# Designing an antibody Fv against butyrate kinase

The target is butyrate kinase from *Mammaliicoccus sciuri*.

Target sequence: MNKVVCNIGSNNTEYVLYNGNEKIIDKKLEKRKNYKLDSNQIINEAVNIAYSNGIYSFEIDEIDLVITK

Starting Fv, with VH and VL each numbered sequentially: VH: QVQLVQSGAEVKETGESLNISCKVSGNSFDYHWISWVRQMPGNGLEWMGRISLGYSHTNYRPSFQGHVTISADKSTSTAYLQWRSLKASDTAMYYCARENFIEIERGKYGDLLDIWGQGTMVTVSS VL: EIVMTQSPLTLPVTPGAPASISCRSSQSLLHSNGYNYLDWYLQKPGQSPQLLIYLASNRFSGVPDRFSGSGSGTDFTLKISRVEAEDVGVYYCMQGGPEFDFGQGTRLEIK

Predicted starting complex, target first:
């Protein structure tokens, strides 16, 4: 099971890719301009990170958006 | 509004190089993949490959690997399809399209080619 | 590569009549999340392709409700309940795997 957790903070968004319970990669990107209205863009960034690690969109079982701070 | 605007029609000879472009408007460029699709005269659609502008990752259909180069320039929000040496069989219409990953229902997602460029006709004479 | 086979290749339809287009895949398109990764596109004369249906049965934004998609696994159908003149064009199914594979197209004609 492949999952991406998107931790949306005030200054950045952290993307953590899991295979089962194993963390594959995490990546922190600077705050997007109006990121509160850009959930689709965050989801697509999560897919992009998964693709860069050999996981295609249809192999992603879950994308979680979590607002922090 | 996201739009994909492609470069104009090209008339070339066999053996010439070519670079055609797909400019992406709006804030979509860094978040999405851009696919290239070929349509040979009188034929259907054929996916060629894709590029992520944010990570410069490419993925090619094997039959196109080594024959074309897909690239991008993040500073101009532009994706490119390039040939080093054109063949007559490269005569076709070429489309760029945006891959958009969307949520259909909570926890359910689709992966769509939802916005297409207007096409670039490439004619290669021998 | 997944081979996508459409039938018929040419579909003449009387205005106002229903139309049905079949798409078969060489492999199941049903993913473990319960969705079939099968999309339908329309290319009107002289235009770029446009998305109609995604994940077998979901209409894309702005697509009239006379268009519907159905099917699962390897067999999929696009239906138009009442064909209008503006529906003329070539319809393509596409599998949305790691490489996108299009069917050969079905040309819908008004007769």
């Amino acid at each position: 099971m492949n999952k991406v957790v998107c931790n949306i903070g005030s200054n950045n968004t952290e993307y953590v890719l899991y295979n089962g319970n194993e963390k594959i990669i995490d990546k922190k990107l600077e705050k997007r301009k109006n990121y509160k209205l850009d959930s689709n863009q965050i989801i697509n960034e999560a897919v992009n990170i998964a693709y860069s690690n050999g996981i295609y969109s249809f192999e992603i079982d879950e994308i979680d958006l979590v607002i922090t701070k | 509004q996201v739009q994909l605007v492609q470069s104009g029609a090209e008339v070339k000879e066999t053996g010439e190089s070519l670079n055609i472009s797909c400019k992406v408007s709006g804030n979509s460029f860094d978040y999405h993949w851009i696919s290239w699709v070929r349509q040979m005269p009188g034929n259907g659609l054929e996916w060629m490959g894709r590029i992520s502008l944010g990570y410069s990752h490419t993925n090619y259909r094997p039959s196109f690997q080594g024959h074309v180069t897909i690239s991008a320039d993040k500073s101009t929000s532009t994706a490119y399809l390039q040939w080093r040496s054109l063949k007559a069989s490269d005569t076709a219409m070429y489309y760029c399209a945006r891959e958009n990953f969307i949520e259909i229902e909570r926890g359910k997602y689709g992966d769509l080619l939802d916005i297409w460029g207007q096409g670039t006709m490439v004619t290669v004479s021998s | 590569e997944i081979v996508m086979t459409q039938s018929p290749l040419t579909l003449p339809v009387t205005p106002g009549a229903p139309a049905s287009i079949s798409c078969r895949s060489s492999q199941s398109l049903l993913h473990s999340n319960g969705y079939n990764y099968l999309d339908w596109y329309l290319q009107k004369p002289g235009q770029s392709p446009q998305l109609l249906i995604y994940l077998a049965s979901n209409r894309f934004s702005g697509v009239p409700d006379r268009f519907s998609g159905s099917g699962s696994g390897t067999d999929f159908t696009l239906k138009i309940s009442r064909v209008e003149a503006e529906d003329v064009g070539v319809y393509y199914c596409m599998q949305g795997g790691p490489e996108f594979d299009f069917g050969q197209g079905t040309r819908l004609e008004i007769k």

All structures and binding outcomes here are computed predictions, with no measurements behind them.

## 1. VH Y31W

What happens when VH Y31W puts a larger aromatic ring in CDR-H1?

Result: The replacement is predicted to weaken binding. In the starting Fv, our first parent, VH Tyr31 rests against Gln41 and Glu45 on a target helix. The tryptophan variant cannot be placed reliably, so a poor fit for the larger ring is only an inference. The parent stays.

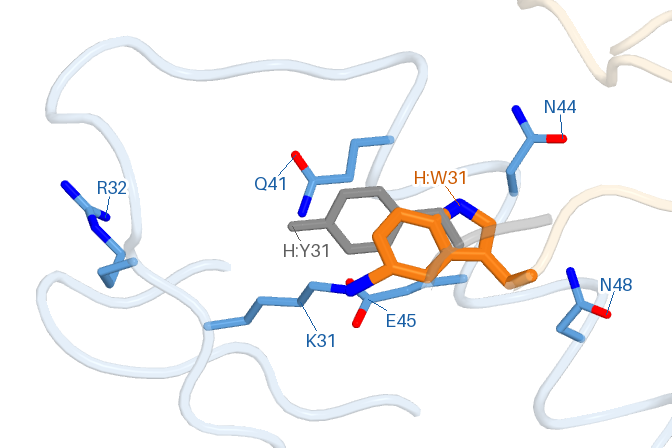
VH Y31W near target Gln41 and Glu45, with the old side chain gray, the new one orange and target residues blue. In every panel, a dashed line is a polar contact in that particular model; some don't hold up in repeat predictions, and the text doesn't count them.

## 2. VH S52R/VL H31D

How does the parent respond to new charges in CDR-H2 and CDR-L1, through VH S52R/VL H31D?

Result: The pair is predicted to be strongly deleterious and is discarded. In the parent, VH Ser52 hydrogen-bonds to target Asn48, while VL His31 lies against target Phe58 and bonds to its backbone. No dependable complex emerges for the variant. Arginine may be too long for the serine's space, and aspartate may be a poor partner for Phe58.

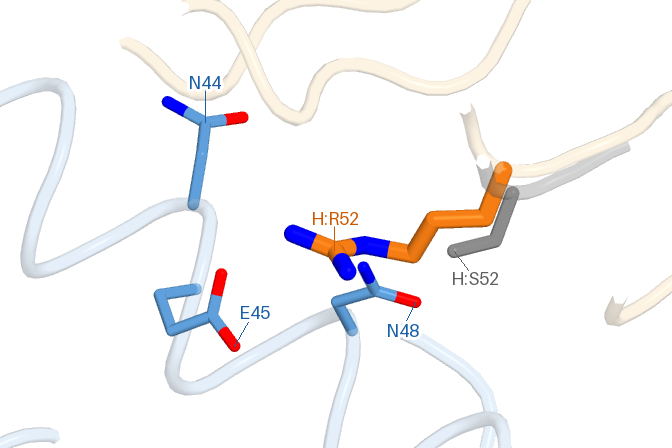
VH S52R, overlaid on the parent's pose, beside target Asn44, Glu45 and Asn48.

## 3. VH F101E/VL S32M

What should we expect from VH F101E/VL S32M, an acid in CDR-H3 and a methionine in CDR-L1?

Result: This design is predicted to weaken binding, so the parent stands. The ring of VH Phe101 meets target Ile43, Val47, Ser57 and Ile63, and its backbone hydrogen-bonds to target Asn40 and Asn44. VL Ser32 has no consistent partner. The variant's placement is uncertain, but burying a charge against that largely nonpolar patch would plausibly be costly.

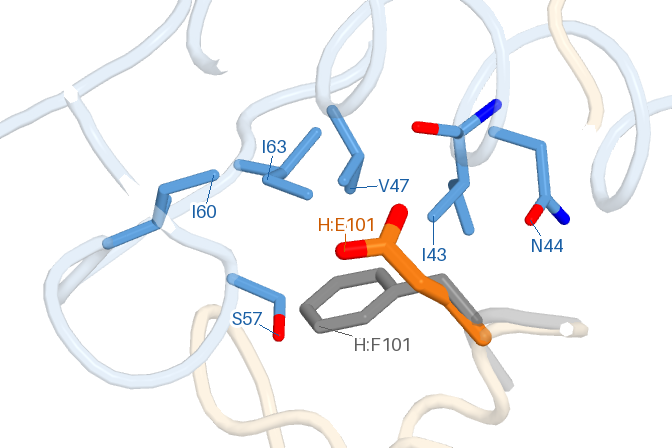
VH F101E, overlaid on the parent's pose, among target Ile43, Val47, Ser57 and Ile63.

## 4. VH Y31L/F101L

Suppose aromatic residues in CDR-H1 and CDR-H3 both become leucine. How does VH Y31L/F101L fare?

Result: The combination is predicted to be deleterious and is not kept. It removes the VH rings that cover target Gln41 and Glu45 and the patch around target Val47. Leucine is hydrophobic but cannot reproduce a flat aromatic face. Without a trustworthy model of the new complex, we cannot say which position objects.

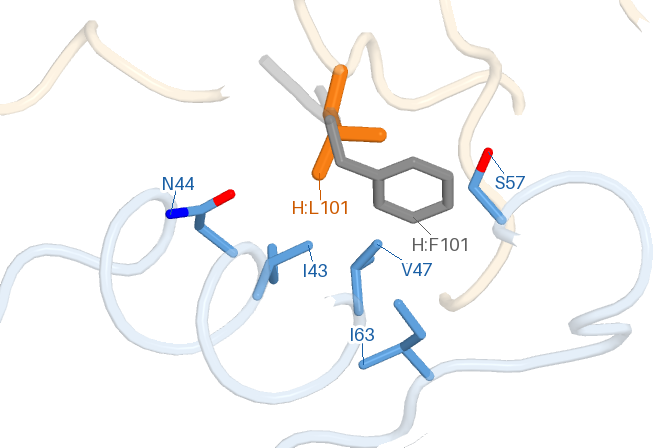
VH F101L with target Ile43, Asn44, Val47, Ser57 and Ile63.

## 5. VH Y55R/I102S

What follows from VH Y55R/I102S, with arginine in CDR-H2 and serine in CDR-H3?

Result: Binding is predicted to weaken, and the parent is retained. VH Tyr55 lies against target Lys27, Asn48 and Ile49 and hydrogen-bonds to Glu45, whereas VH Ile102 only grazes target Asn40. Arginine might be repelled by target Lys27, although the variant yields no reliable structure in which to check that idea.

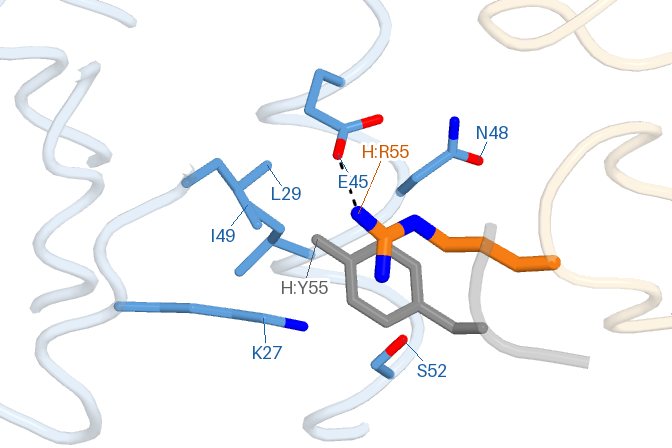
VH Y55R near target Lys27, Glu45, Asn48 and Ile49.

## 6. VH Y31T/F101V

How do small, beta-branched side chains behave in CDR-H1 and CDR-H3, as in VH Y31T/F101V?

Result: The pair is predicted to strengthen binding, and this design becomes the parent. VH Thr31 keeps the packing against target Gln41 and Glu45, and its backbone gains a hydrogen bond to target Asn48. VH Val101 preserves the backbone bonds to target Asn40 and Asn44 and sits against Asn44 and Val47, giving up the phenylalanine's longer reach.

Since leucines at these same positions fare worse, compact branching may let the loops settle against the helix. Neither replacement can be credited separately.

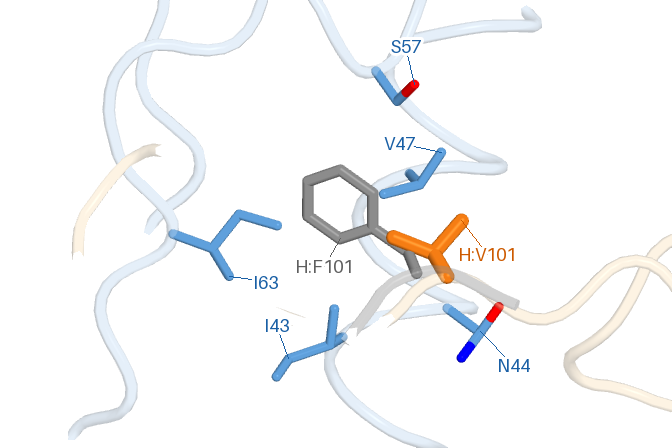
VH F101V with target Ile43, Asn44 and Val47.

## 7. VH Y109F

What is a hydroxyl in CDR-H3 worth when VH Y109F removes it?

Result: The replacement is predicted to be neutral, and tyrosine stays. VH Tyr109 contacts target Ile60 and Ile63 and hydrogen-bonds to the Ile63 backbone. Phenylalanine loses that bond but keeps the packing and also reaches target Ile43. The added nonpolar contact may offset the loss.

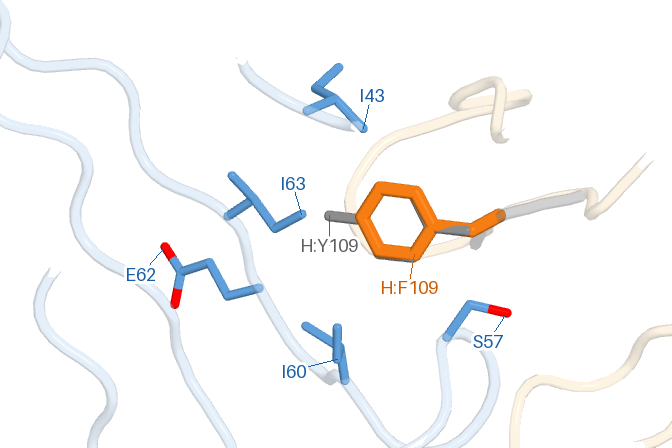
VH Y109F beside target Ile43, Ile60 and Ile63.

## 8. VH T31G/G107R

VH T31G/G107R takes a side chain from CDR-H1 and adds one to CDR-H3. Where does the balance fall?

Result: The exchange is predicted to be deleterious and is dropped. VH Gly107 only brushes target Ile60 and Asp61, while arginine forms a salt bridge with target Glu62. VH Asp111 also gains a hydrogen bond to target Ser57. However, VH Gly31 loses threonine's packing against target Gln41 and Glu45 and its backbone bond to Asn48. That loss, perhaps with added loop flexibility, seems to outweigh the gains.

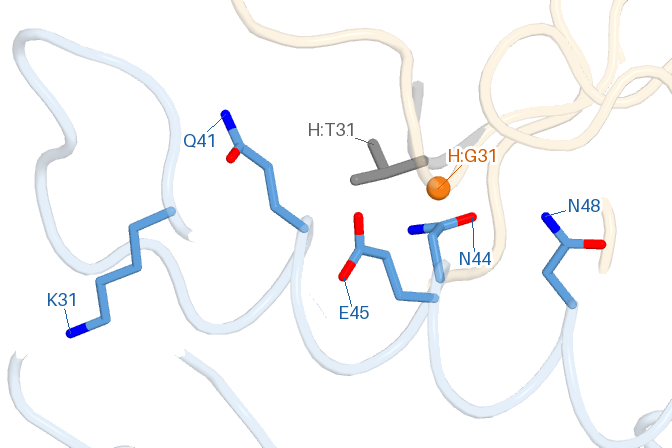
VH T31G near target Gln41, Asn44, Glu45 and Asn48.

## 9. VH R50Q/N100W

What if VH R50Q/N100W removes a charge from CDR-H2 and brings a large ring into CDR-H3?

Result: This is predicted to weaken binding greatly, leaving the parent in place. VH Arg50 scarcely reaches target Tyr51, but VH Asn100 hydrogen-bonds to target Asn40 and Asn44. Tryptophan cannot mimic that small amide, which both donates and accepts hydrogen bonds. This explanation is tentative, because the variant has no well-defined binding mode and the arginine may matter too.

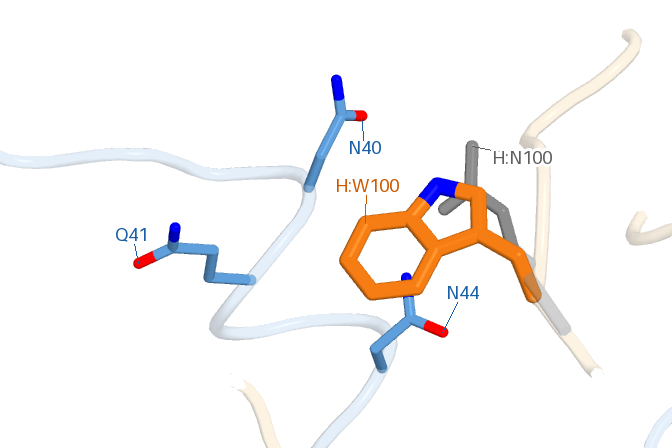
VH N100W with target Asn40, Gln41 and Asn44.

## 10. VH V101A/VL G97D

Now trim CDR-H3 and add an acid to CDR-L3. What does VH V101A/VL G97D do?

Result: The design is predicted to be deleterious and is set aside. VH Ala101 retains the backbone bonds to target Asn40 and Asn44 and the contact with Val47, but loses valine's packing against Asn44. VL Asp97 presses against target Phe58, which glycine hardly reaches. Alanine may underfill its site, or the carboxylate may be poorly solvated beside the ring.

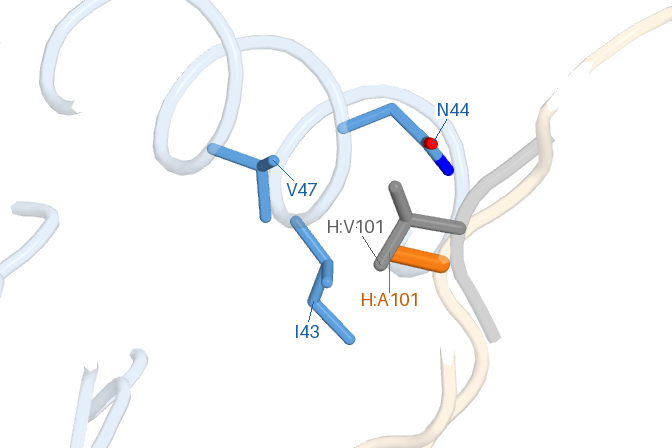
VH V101A beside target Ile43, Asn44 and Val47.

## 11. VH H32A/N100D

How would you judge VH H32A/N100D, which shortens a CDR-H1 side chain and turns a CDR-H3 amide into an acid?

Result: Binding is predicted to weaken sharply, and neither replacement is kept. In the parent, VH His32 rests on target Gln41 and Asn44 and hydrogen-bonds to Asn44, while VH Asn100 bonds to target Asn40 and Asn44. Neither new side chain ordinarily donates a hydrogen bond. Disruption of this polar network is plausible, though the variant cannot be positioned with confidence.

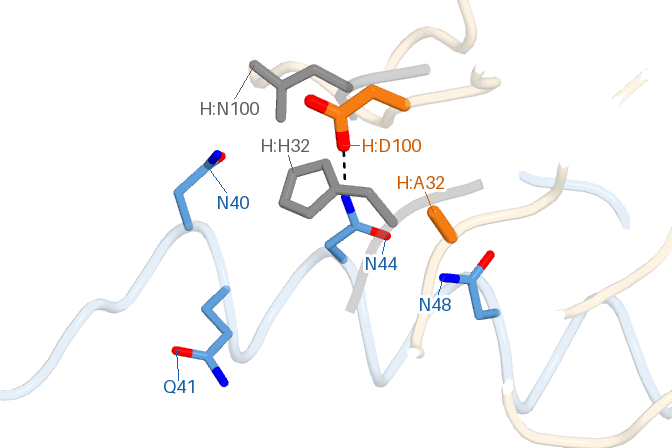
VH H32A/N100D with target Asn40, Gln41, Asn44 and Asn48.

## 12. VH Y55I/VL N33M

What comes of nonpolar side chains in CDR-H2 and CDR-L1, introduced by VH Y55I/VL N33M?

Result: The pair is predicted to be neutral, so the parent continues. VH Ile55 keeps tyrosine's contact with target Asn48 but loses Lys27. VL Met33 gives up asparagine's faint touch on target Phe58, and VH His32 gains a hydrogen bond to target Asn40. An aromatic ring at VH 55 thus appears dispensable in this setting.

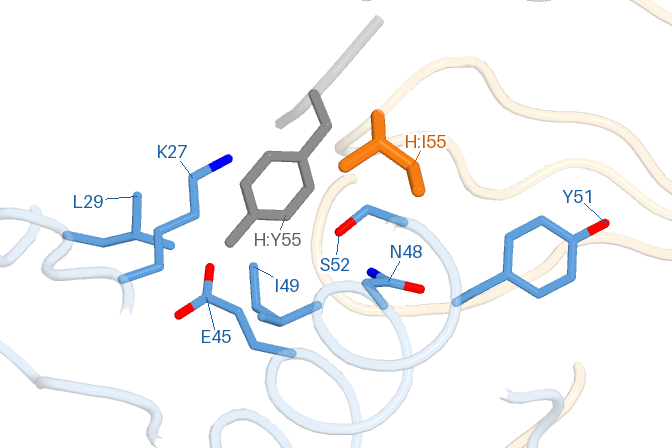
VH Y55I near target Lys27, Asn48 and Ile49.

## 13. VH T31L/D111E

What happens when VH T31L/D111E lengthens side chains in both CDR-H1 and CDR-H3?

Result: The replacements are predicted to weaken binding and are not adopted. VH Leu31 keeps threonine's contacts with target Gln41, Glu45 and Asn48 and adds Arg32. VH Glu111 packs against and hydrogen-bonds to target Ser57, which aspartate only skims in this parent. The contacts look richer, so they do not explain the outcome.

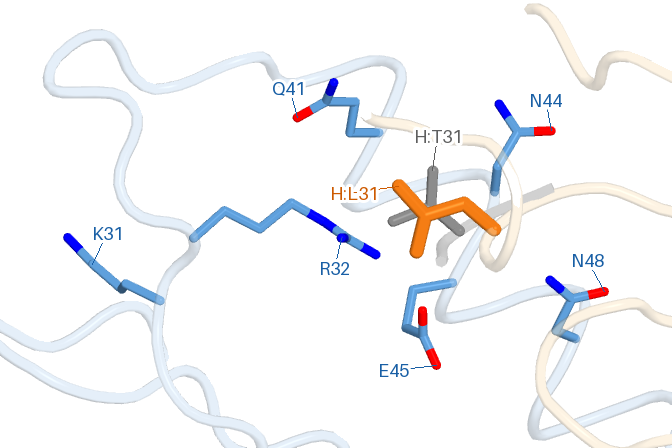
VH T31L with target Arg32, Gln41, Glu45 and Asn48.

## 14. VH N100Y/VL P98Y

Put a tyrosine in each of CDR-H3 and CDR-L3. What do you expect of VH N100Y/VL P98Y?

Result: This design is predicted to be neutral, and the parent is unchanged. VH Tyr100 loses asparagine's hydrogen bonds to target Asn40 and Asn44. VL Tyr98, like proline, lies against target Tyr56 and Phe58.

Other contacts shift too. VH Arg50 now packs against and bonds to target Tyr51, and VH Asp111 bonds to target Ser57. Meanwhile VH Ser52 and Tyr55 lose their hold on target Asn48, and VH Val101 loses its backbone bond to target Asn40. These gains and losses may cancel.

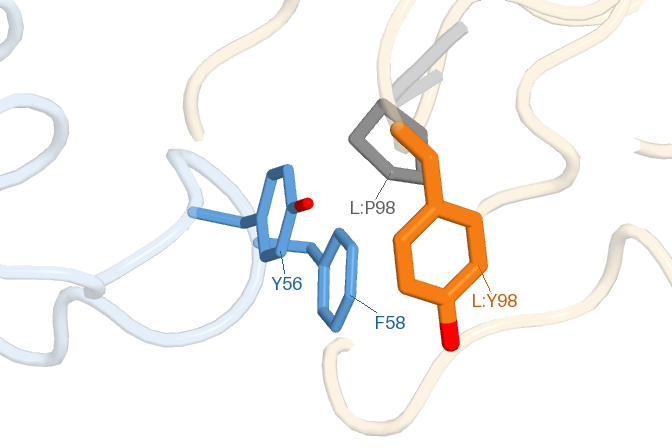
VL P98Y beside target Tyr56 and Phe58.

## 15. VH Y55G/V101N

How does the Fv take glycine in CDR-H2 and asparagine in CDR-H3, as VH Y55G/V101N?

Result: The combination is predicted to be highly deleterious and is rejected. Glycine removes the VH side chain that meets target Lys27 and Asn48, while asparagine puts a polar amide where VH Val101 meets target Val47. Lost packing at either site could be responsible, but no credible bound arrangement is available to show it.

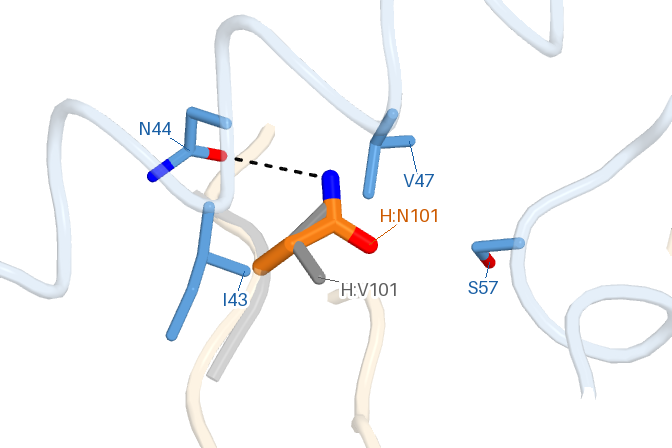
VH V101N with target Ile43, Asn44, Val47 and Ser57.

## 16. VH W33F/VL Y37P

What about VH W33F/VL Y37P, which puts a smaller aromatic ring in CDR-H1 and a proline in CDR-L1?

Result: The pair is predicted to be beneficial, and both replacements pass into the new parent. VH Phe33 keeps tryptophan's packing against target Asn48 and Tyr51 but loses the hydrogen bond to Asn48. VL Pro37 gives up tyrosine's contact with target Phe58.

Elsewhere, hydrogen bonds appear between the VH Thr58 backbone and target Tyr51, and between VH Asp111 and target Ser57. VL His31 trades packing against target Phe58 for a bond to its backbone. The smaller residues may allow these neighbours to settle, though their separate contributions are unknown.

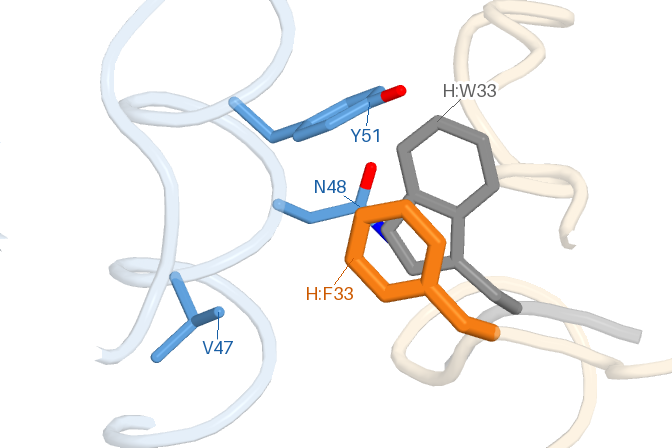
VH W33F near target Val47, Asn48 and Tyr51.

## 17. VH D30Y/D111S

What is the effect of removing acids from CDR-H1 and CDR-H3 with VH D30Y/D111S?

Result: Binding is predicted to weaken, so both aspartates stay. VH Asp30 forms a salt bridge with target Arg32, which tyrosine replaces with packing alone. VH Ser111 loses aspartate's hydrogen bond to target Ser57. VH Tyr109 shifts its packing from target Glu62 to Ile43, and VL His31 again leans on target Phe58, but these changes apparently do not repay the lost polar interactions.

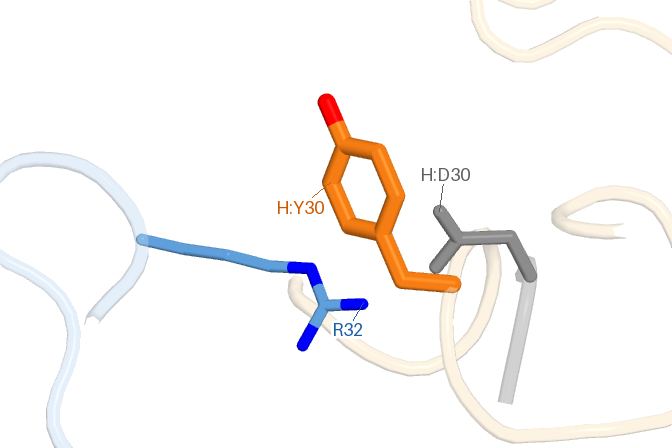
VH D30Y beside target Arg32.

## 18. VL N33K

How does a positive charge fare in CDR-L1, introduced alone by VL N33K?

Result: The replacement is predicted to strengthen binding and is kept. In this parent, VL Asn33 hydrogen-bonds to the backbone of target Asp61. Lysine instead packs against that residue. Its charge may suit the acidic stretch at target Asp61 and Glu62, although the model shows no salt bridge from it.

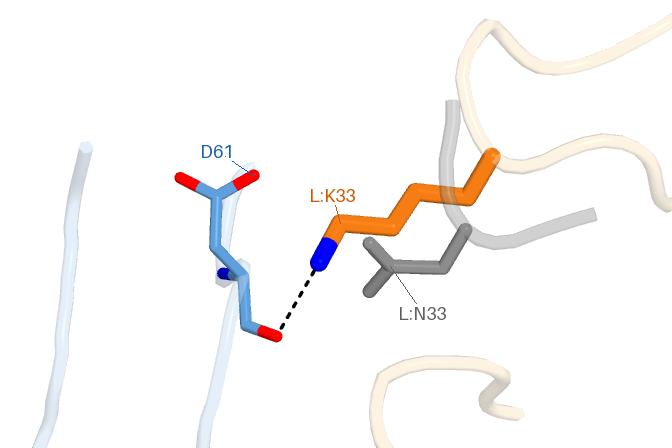
VL N33K beside target Asp61.

## What does this target want from a binder?

The best design overall is design 18, carrying VH Y31T/W33F/F101V and VL N33K/Y37P. It is predicted to bind far more strongly than the starting Fv, with moderate confidence in the modelled interface.

Final Fv: VH: QVQLVQSGAEVKETGESLNISCKVSGNSFDTHFISWVRQMPGNGLEWMGRISLGYSHTNYRPSFQGHVTISADKSTSTAYLQWRSLKASDTAMYYCARENVIEIERGKYGDLLDIWGQGTMVTVSS VL: EIVMTQSPLTLPVTPGAPASISCRSSQSLLHSKGYNPLDWYLQKPGQSPQLLIYLASNRFSGVPDRFSGSGSGTDFTLKISRVEAEDVGVYYCMQGGPEFDFGQGTRLEIK

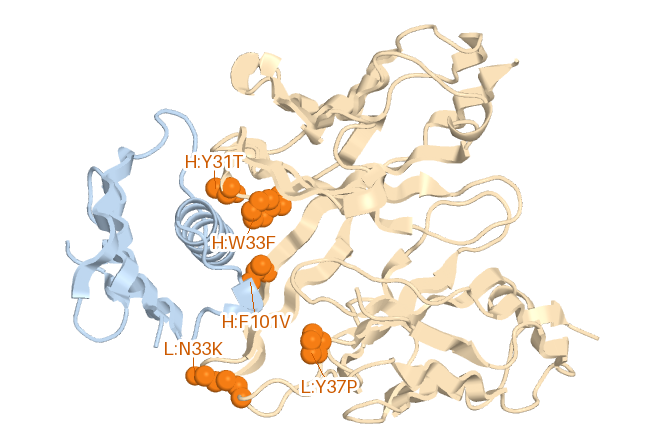
The whole final complex, with the target pale blue, the binder pale orange and side chains that differ from the start as orange spheres.

The predictions favor a close fit to the target helix running from Asn40 to Ser52. Compact threonine at VH 31 and valine at VH 101, selected together, supply packing while their backbones bond to the helix's asparagines. VH His32, Ser52 and Asn100 complete that polar network. Phenylalanine at VH 33, favored together with VL Pro37, covers target Asn48 and Tyr51. VH 55 appears to suit a substantial uncharged side chain, and VH 109 accepts tyrosine or phenylalanine against target Ile63.

Around this core, the predictions favor complementary charge: VH Asp30 by target Arg32, VH Arg106 by target Glu62, and VL Lys33 by target Asp61. Only the lysine's benefit is shown in isolation. VH Asp111 bonds to target Ser57, while VL His31 and Pro98 hold the region around target Phe58.

The predictions disfavor tryptophan at VH 31 and, with the caution due to paired replacements, glycine or leucine there, leucine, alanine or polar residues at VH 101, and arginine or glycine at VH 55. Charging VH 52 and VL 31 together is predicted to be especially costly, as are some designs that disturb the partners of target Asn44. Extra contacts alone are a poor guide: the favored designs preserve the fit along the helix, often with smaller side chains.